Designing a minibinder against a YadA C-terminal domain

The target, a YadA C-terminal domain-containing protein from Escherichia coli: QQRQINENHEEMKRAAAQSAALAGLFQPYSVGKLNATAAVGGYSDRQAVAVGMGYRFNEQAAAKAGTAFSDGDVSWNVGVNWEF

The starting binder, a minibinder of 94 residues: DDDHGPTISMWISGNETVGDGEEDIEKIVEKMAEGLEEAFIELFKQVKDSPKKFKKMLNQLKQIVKDLEKDASEEIKILVKVLKKVIKKAEAMQ

Predicted starting complex, target first:
């Protein structure tokens, strides 16, 4: 029981570090180029590395995707930006 | 006369425990593709009450797909497949 609580806390710290790393990834800037970005994030005594790719379709629209990992866990996100 | 609309950004995320193999990577890619599809659909929902803006976005997305198919690397082919699914779903929302 105490062991399960400690393991859950460690998982939460890793997830938080992964989220911080994902927040550091840059958007694609140039139209028609596939970009690659990387960032490091931390939370408490945990660190995570994120890498991502993005593509700007035109001045109006872009998409990106990234993954972040630390010991044994992976988080991911995708995003779309559209100017109506 | 609305010469510019809102800029909307949509993010979808998830967390996976990484196992020992290619299956786990493929699962993550599938989740990201599903997430991207959902993010685009949410954008269409944001303008569903404006048939003019909805149709404009749909036509612009169709043009984006045509342009992407001209220079389709393997990464771009995955993106194209996702966008085609979005187009089909958006047409069904009209």

The site lay mainly on the target's strands. The binder's first strand paired with the target's C-terminal strand through backbone hydrogen bonds running from target G72 to F84. The binder's three helices covered a hydrophobic surface that included target V74, W76, V78, V80, W82 and F84, along with Y55 and F57.

All structures and binding changes described here came from computation, and none was observed experimentally. Each round introduced mutations into the parent sequence, meaning the best binder so far, and was judged against it.

Round 1 combined V47L and L83Y. According to the prediction, this variant bound the target far worse than the parent sequence. Binder V47, in the first helix, had rested against target F84, and binder L83, in the third, against target F57. Both replacements were larger, so crowding was plausible, but the variant could not be placed reliably on the target and its contacts were unknown.

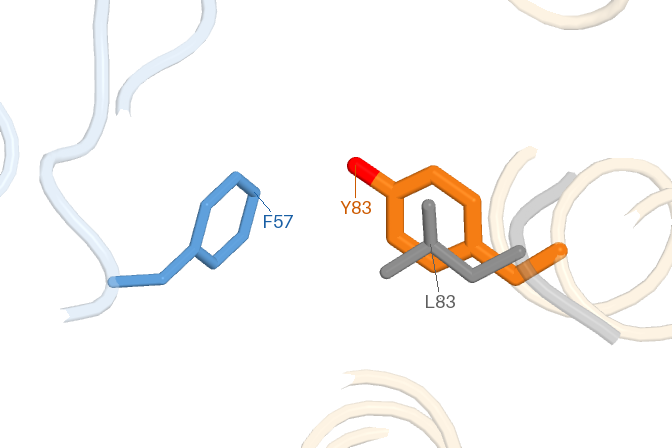
Binder L83Y near target F57, with the old side chain in gray, the new one in orange and the target in blue. These views use one predicted model apiece and draw its polar contacts as dashes; only those that persist from model to model count as bonds in the text.

Round 2 introduced T7L and G35W, which together disfavored predicted binding. On the binder's strand, L7 lay against target N81 and E83, which threonine had only grazed. In the first helix, W35 reached target W76 and V78, while binder I28 lost W76. The bulky indole may have displaced existing packing, so added contact did not guarantee a better design.

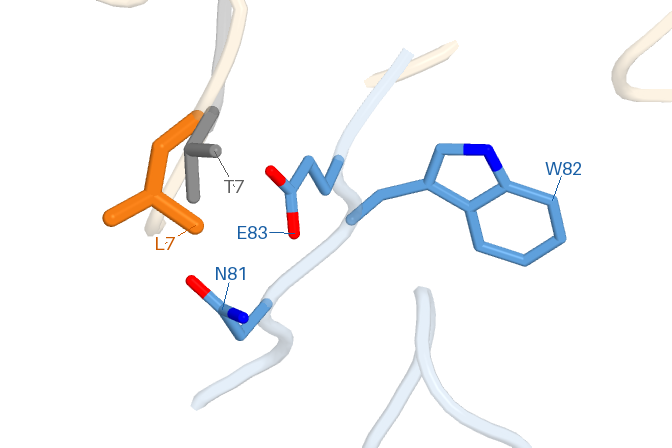
Binder T7L beside target N81, W82 and E83.

Round 3 tested S9T with V47A, and the modelled grip on the target was looser than before. Binder T9 preserved serine's hydrogen bond to target N81, but A47 no longer held steady contact with target F84. That loss was the likelier cause. Taken with round 1, it suggested that valine's size suited position 47, although neither substitution there was tested alone.

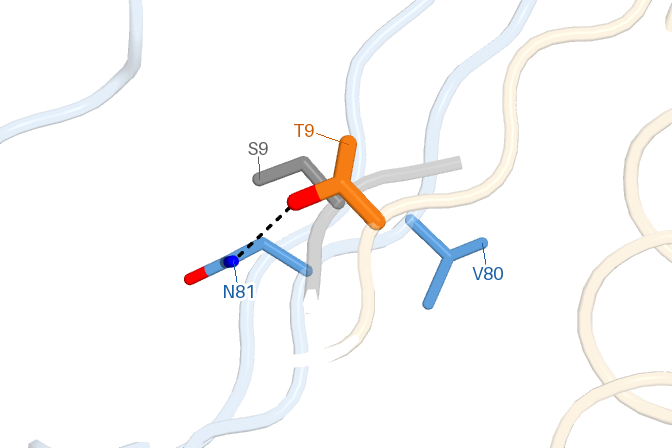
Binder S9T beside target V80 and N81.

In round 4, following I28V and M57F, predicted affinity decreased sharply relative to the parent sequence. Shortening binder I28 in the first helix kept target W76 but gave up V74. In the second helix, binder M57 had touched both target W82 and F84, whereas phenylalanine touched only W82. Hydrophobic coverage thus shrank at both ends of the paired strand, which probably contributed.

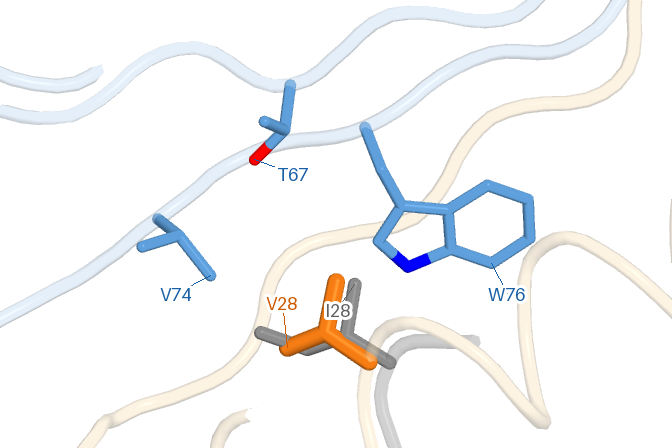
Binder I28V near target T67, V74 and W76.

Round 5 produced the P6F and K31P mutant, which was expected to bind much less avidly than the parent sequence. Binder F6, in the loop before the strand, retained proline's backbone hydrogen bond and packing with target F84. Binder P31 still met target W76, though binder N15 lost its hydrogen bond to target Q18. These small differences hardly explained the decline. Proline lacks a backbone amide hydrogen, however, and may have disturbed the first helix.

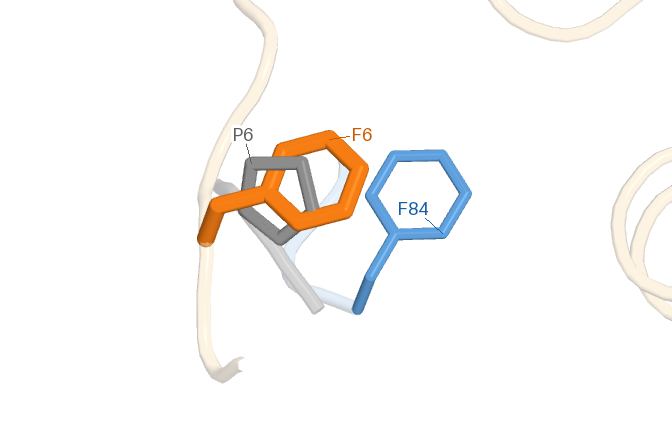
Binder P6F beside target F84.

Round 6 combined T17K and L43I, and according to the prediction this variant bound better than the parent sequence. Binder T17, at the end of the strand, had only brushed target G72 and D73. Lysine formed salt bridges with target E11 and D73, despite the like charge of target R14 nearby. In the first helix, binder L43 had contacted target V80, and isoleucine extended that contact to W82 and F84.

Elsewhere, binder E16 gained a hydrogen bond to target W76, while binder K53 and L61 reached target F84 and W82, respectively. Charge pairing and fuller aromatic coverage could both have helped, and both mutations entered the parent sequence.

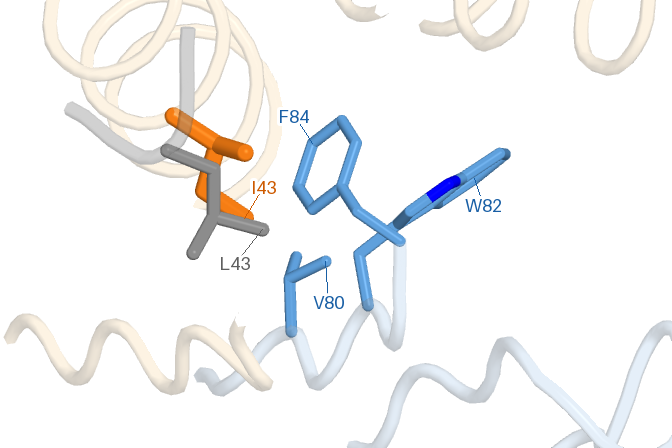
Binder L43I with target V80, W82 and F84.

Round 7 introduced I8V and M57W, which strongly disfavored binding in the model. Binder I8 had made backbone hydrogen bonding with target W82 and leaned on F84, and binder M57 had touched both rings. No dependable bound structure emerged for the variant. A shorter side chain on the strand or a bulky indole on the helix might have spoiled the fit around those rings.

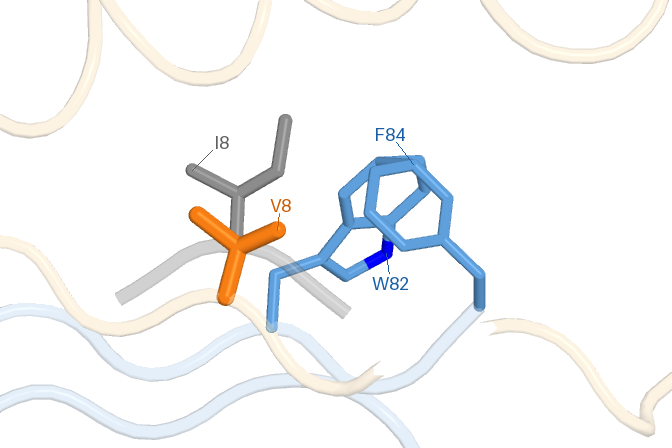
Binder I8V near target W82 and F84.

Round 8 tested M10I with K53R, and the computed grip was tighter than before. Binder I10 kept the backbone pairing with target V80, and R53, in the second helix, lay against target F84 as lysine had. Binder W11 added contact with target N77, and binder M32 with target G66. Beta-branched isoleucine favors strands, and arginine's flat guanidinium group suits aromatic rings, so either could have contributed. Both mutations were carried forward.

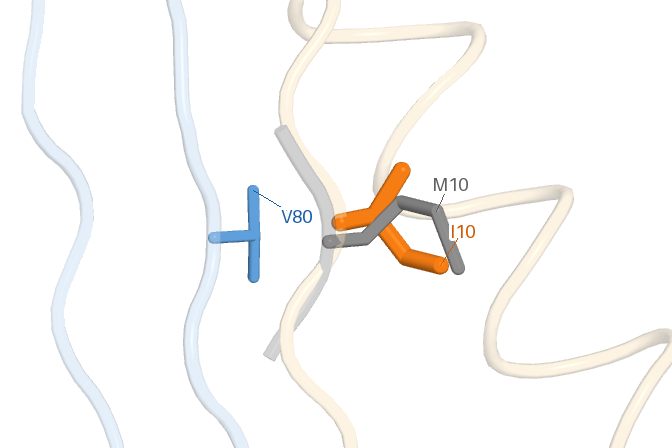
Binder M10I beside target V80.

In round 9, following M57E and L61H in the second helix, predicted affinity decreased. Binder E57 hydrogen-bonded to target W82 and still touched F84, while H61 kept leucine's contact with W82. Binder L36 and Q46 picked up contacts, but binder F40, I43 and R53 lost target W82, V80 and F84, respectively. Polar groups probably fitted poorly in this hydrophobic cluster, even with a new hydrogen bond.

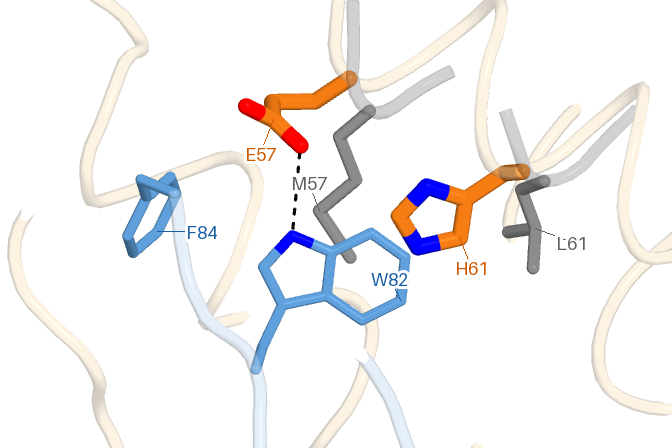
Binder M57E and L61H with target W82 and F84.

Round 10 produced the G5P and I76M mutant, which was expected to bind about as well as the parent sequence. In the binder's opening loop, P5 settled against target F84, which glycine had scarcely reached. In the third helix, M76 kept target Y55 and added L34, while binder E75 lost target M53. These peripheral changes brought no net benefit and were not kept.

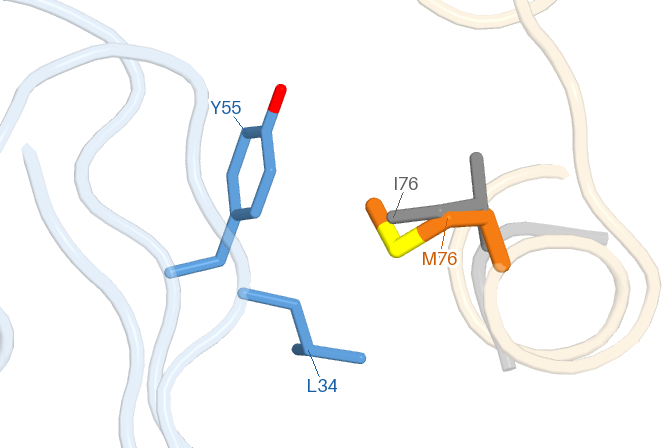
Binder I76M with target L34 and Y55.

Round 11 combined I43V and E75M. According to the prediction, the variant bound much as the parent sequence did. Binder V43 retained target F84 but lost V80 and W82, and binder M75 touched target L34 and M53 as glutamate had. Unless methionine compensated, isoleucine's wider reach was dispensable, which cautioned against crediting round 6 to that reach alone. The parent sequence was unchanged.

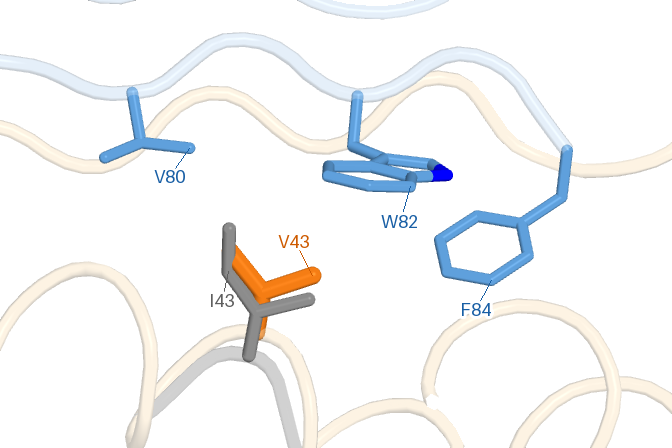
Binder I43V near target V80, W82 and F84.

Round 12 introduced W11E and K31N, which had a neutral influence on predicted binding and were not adopted. Tryptophan on the binder's strand had spread over target K64, N77, V78 and G79, whereas glutamate formed a salt bridge with K64, perhaps a roughly even exchange. Binder N31 kept contact with target W76. Binder N15 regained its hydrogen bond to target Q18, and binder E16 lost its own to W76. Lysine evidently was not essential at position 31, consistent with a problem specific to proline in round 5.

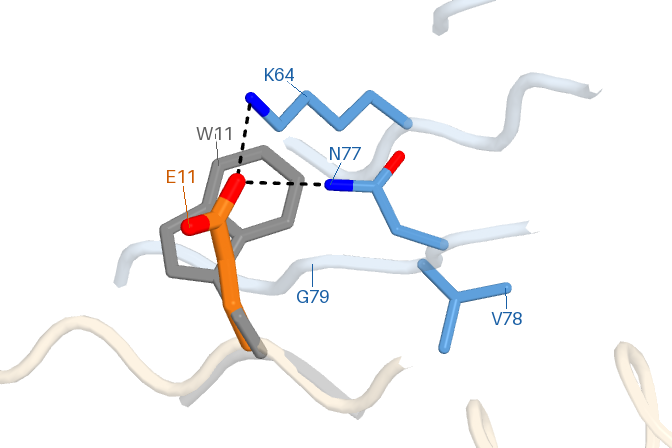
Binder W11E near target K64, N77, V78 and G79.

Round 13 paired W11E with N15K, and the modelled grip was neither appreciably tighter nor looser than before. The binder's new glutamate again paired with target K64. Farther along the strand, binder N15 had hydrogen-bonded to target S75 and the V74 backbone. Lysine traded these bonds for a salt bridge with target E11 and contact with D73. The new charge pairs seemed only to replace what was lost, and the parent sequence stayed.

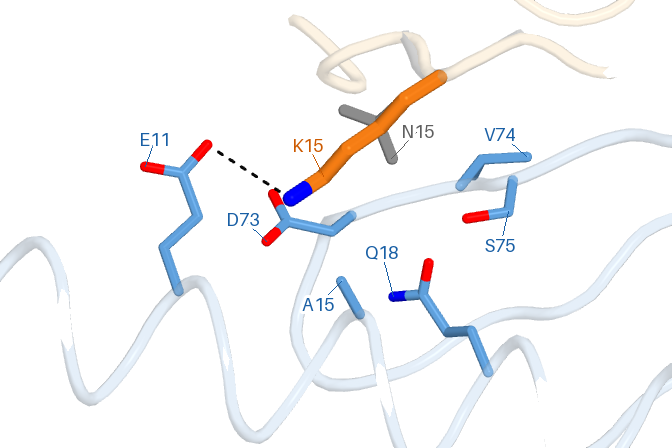
Binder N15K near target E11, Q18, D73, V74 and S75.

In round 14, following M57R and L61F, predicted affinity decreased steeply. Binder R57 still touched target W82 and F84, and F61 still touched W82. However, binder P6 lost target F84 and binder M32 lost target A65 and G66, although binder N15 bonded to target Q18. Added bulk or a partly buried charge may have shifted the binder. Phenylalanine, tryptophan, glutamate and arginine at position 57 had now all appeared in poorer variants, always alongside another mutation.

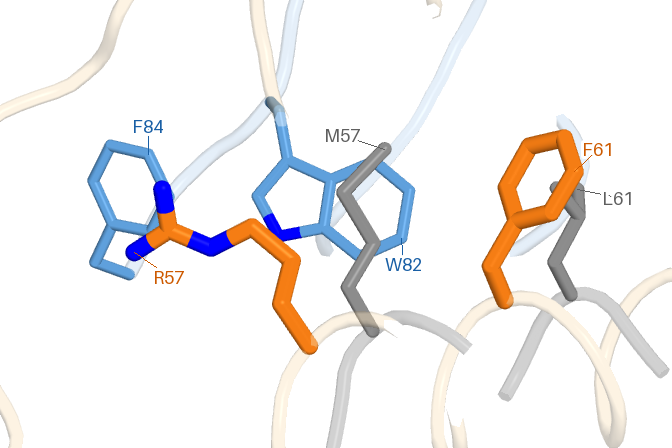
Binder M57R and L61F with target W82 and F84.

Round 15 produced the N15K and E75Y mutant, which was expected to bind about as avidly as the parent sequence and was not kept. This time binder K15 only skimmed the target, losing asparagine's hydrogen bonds without forming a salt bridge. Binder Y75 maintained contact with target L34 and M53, and the hydrogen bond between binder Q60 and target Q60 disappeared. Positions 15 and 75 both appeared permissive.

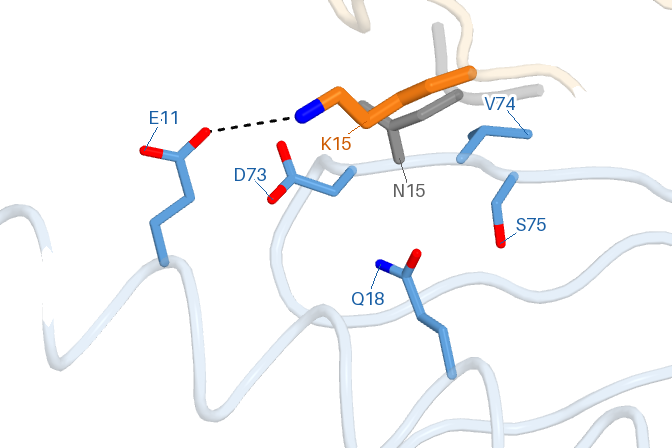
Binder N15K near target E11, Q18, D73, V74 and S75.

Round 16 combined S13A and I64V. According to the prediction, the variant bound essentially like the parent sequence, so it was not adopted. On the binder's strand, A13 met target N77 as serine had, suggesting that the hydroxyl mattered little. In the second helix, binder V64 kept target F57 but lost W82, which other binder residues may have covered adequately.

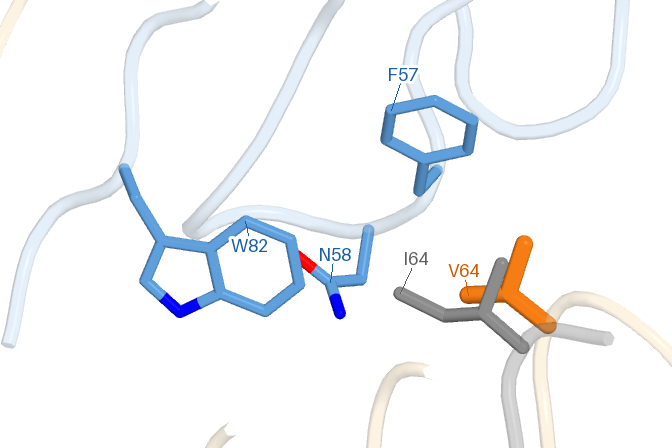
Binder I64V near target F57, N58 and W82.

The best design overall came from round 8 and carried M10I, T17K, L43I and K53R. It had a confidently modelled interface and was predicted to bind far better than the starting binder.

Its sequence was: DDDHGPTISIWISGNEKVGDGEEDIEKIVEKMAEGLEEAFIEIFKQVKDSPKRFKKMLNQLKQIVKDLEKDASEEIKILVKVLKKVIKKAEAMQ

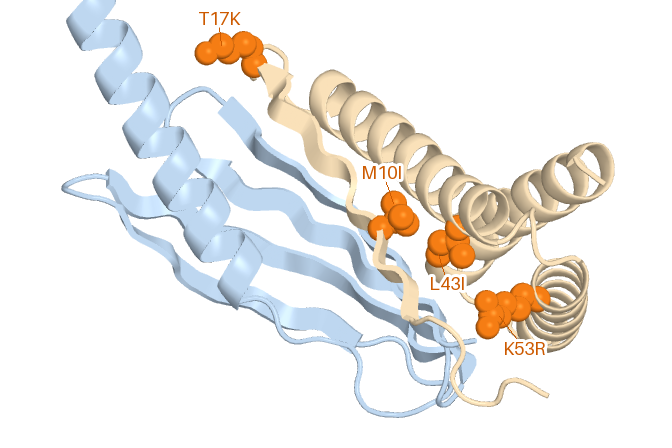
The final complex, with the target in pale blue, the binder in pale orange and the side chains that differ from the start as orange spheres.

For this target, the predictions favored a binder strand paired along target G72 to F84, with helices covering the adjoining hydrophobic surface. Around target V80, W82 and F84, they favored moderately sized nonpolar side chains: binder I8, I43, V47, M57 and L61, supported by F40. Binder I28 and M32 covered the region around target W76, and binder I64, L68, I76 and L79 covered target Y55 and F57. The favored combinations also included lysine at 17 facing target E11 and D73, isoleucine at 10 in the strand, and arginine at 53 against target F84. Binder positions 11, 13, 15 and 75 accepted different chemistry with little predicted effect.

The predictions argued against aromatic or charged residues at binder position 57, resizing V47, shortening I8 or I28, tryptophan at 35 and proline within the first helix. Because mutations came in pairs, each of these preferences remained an inference from the variants that carried it.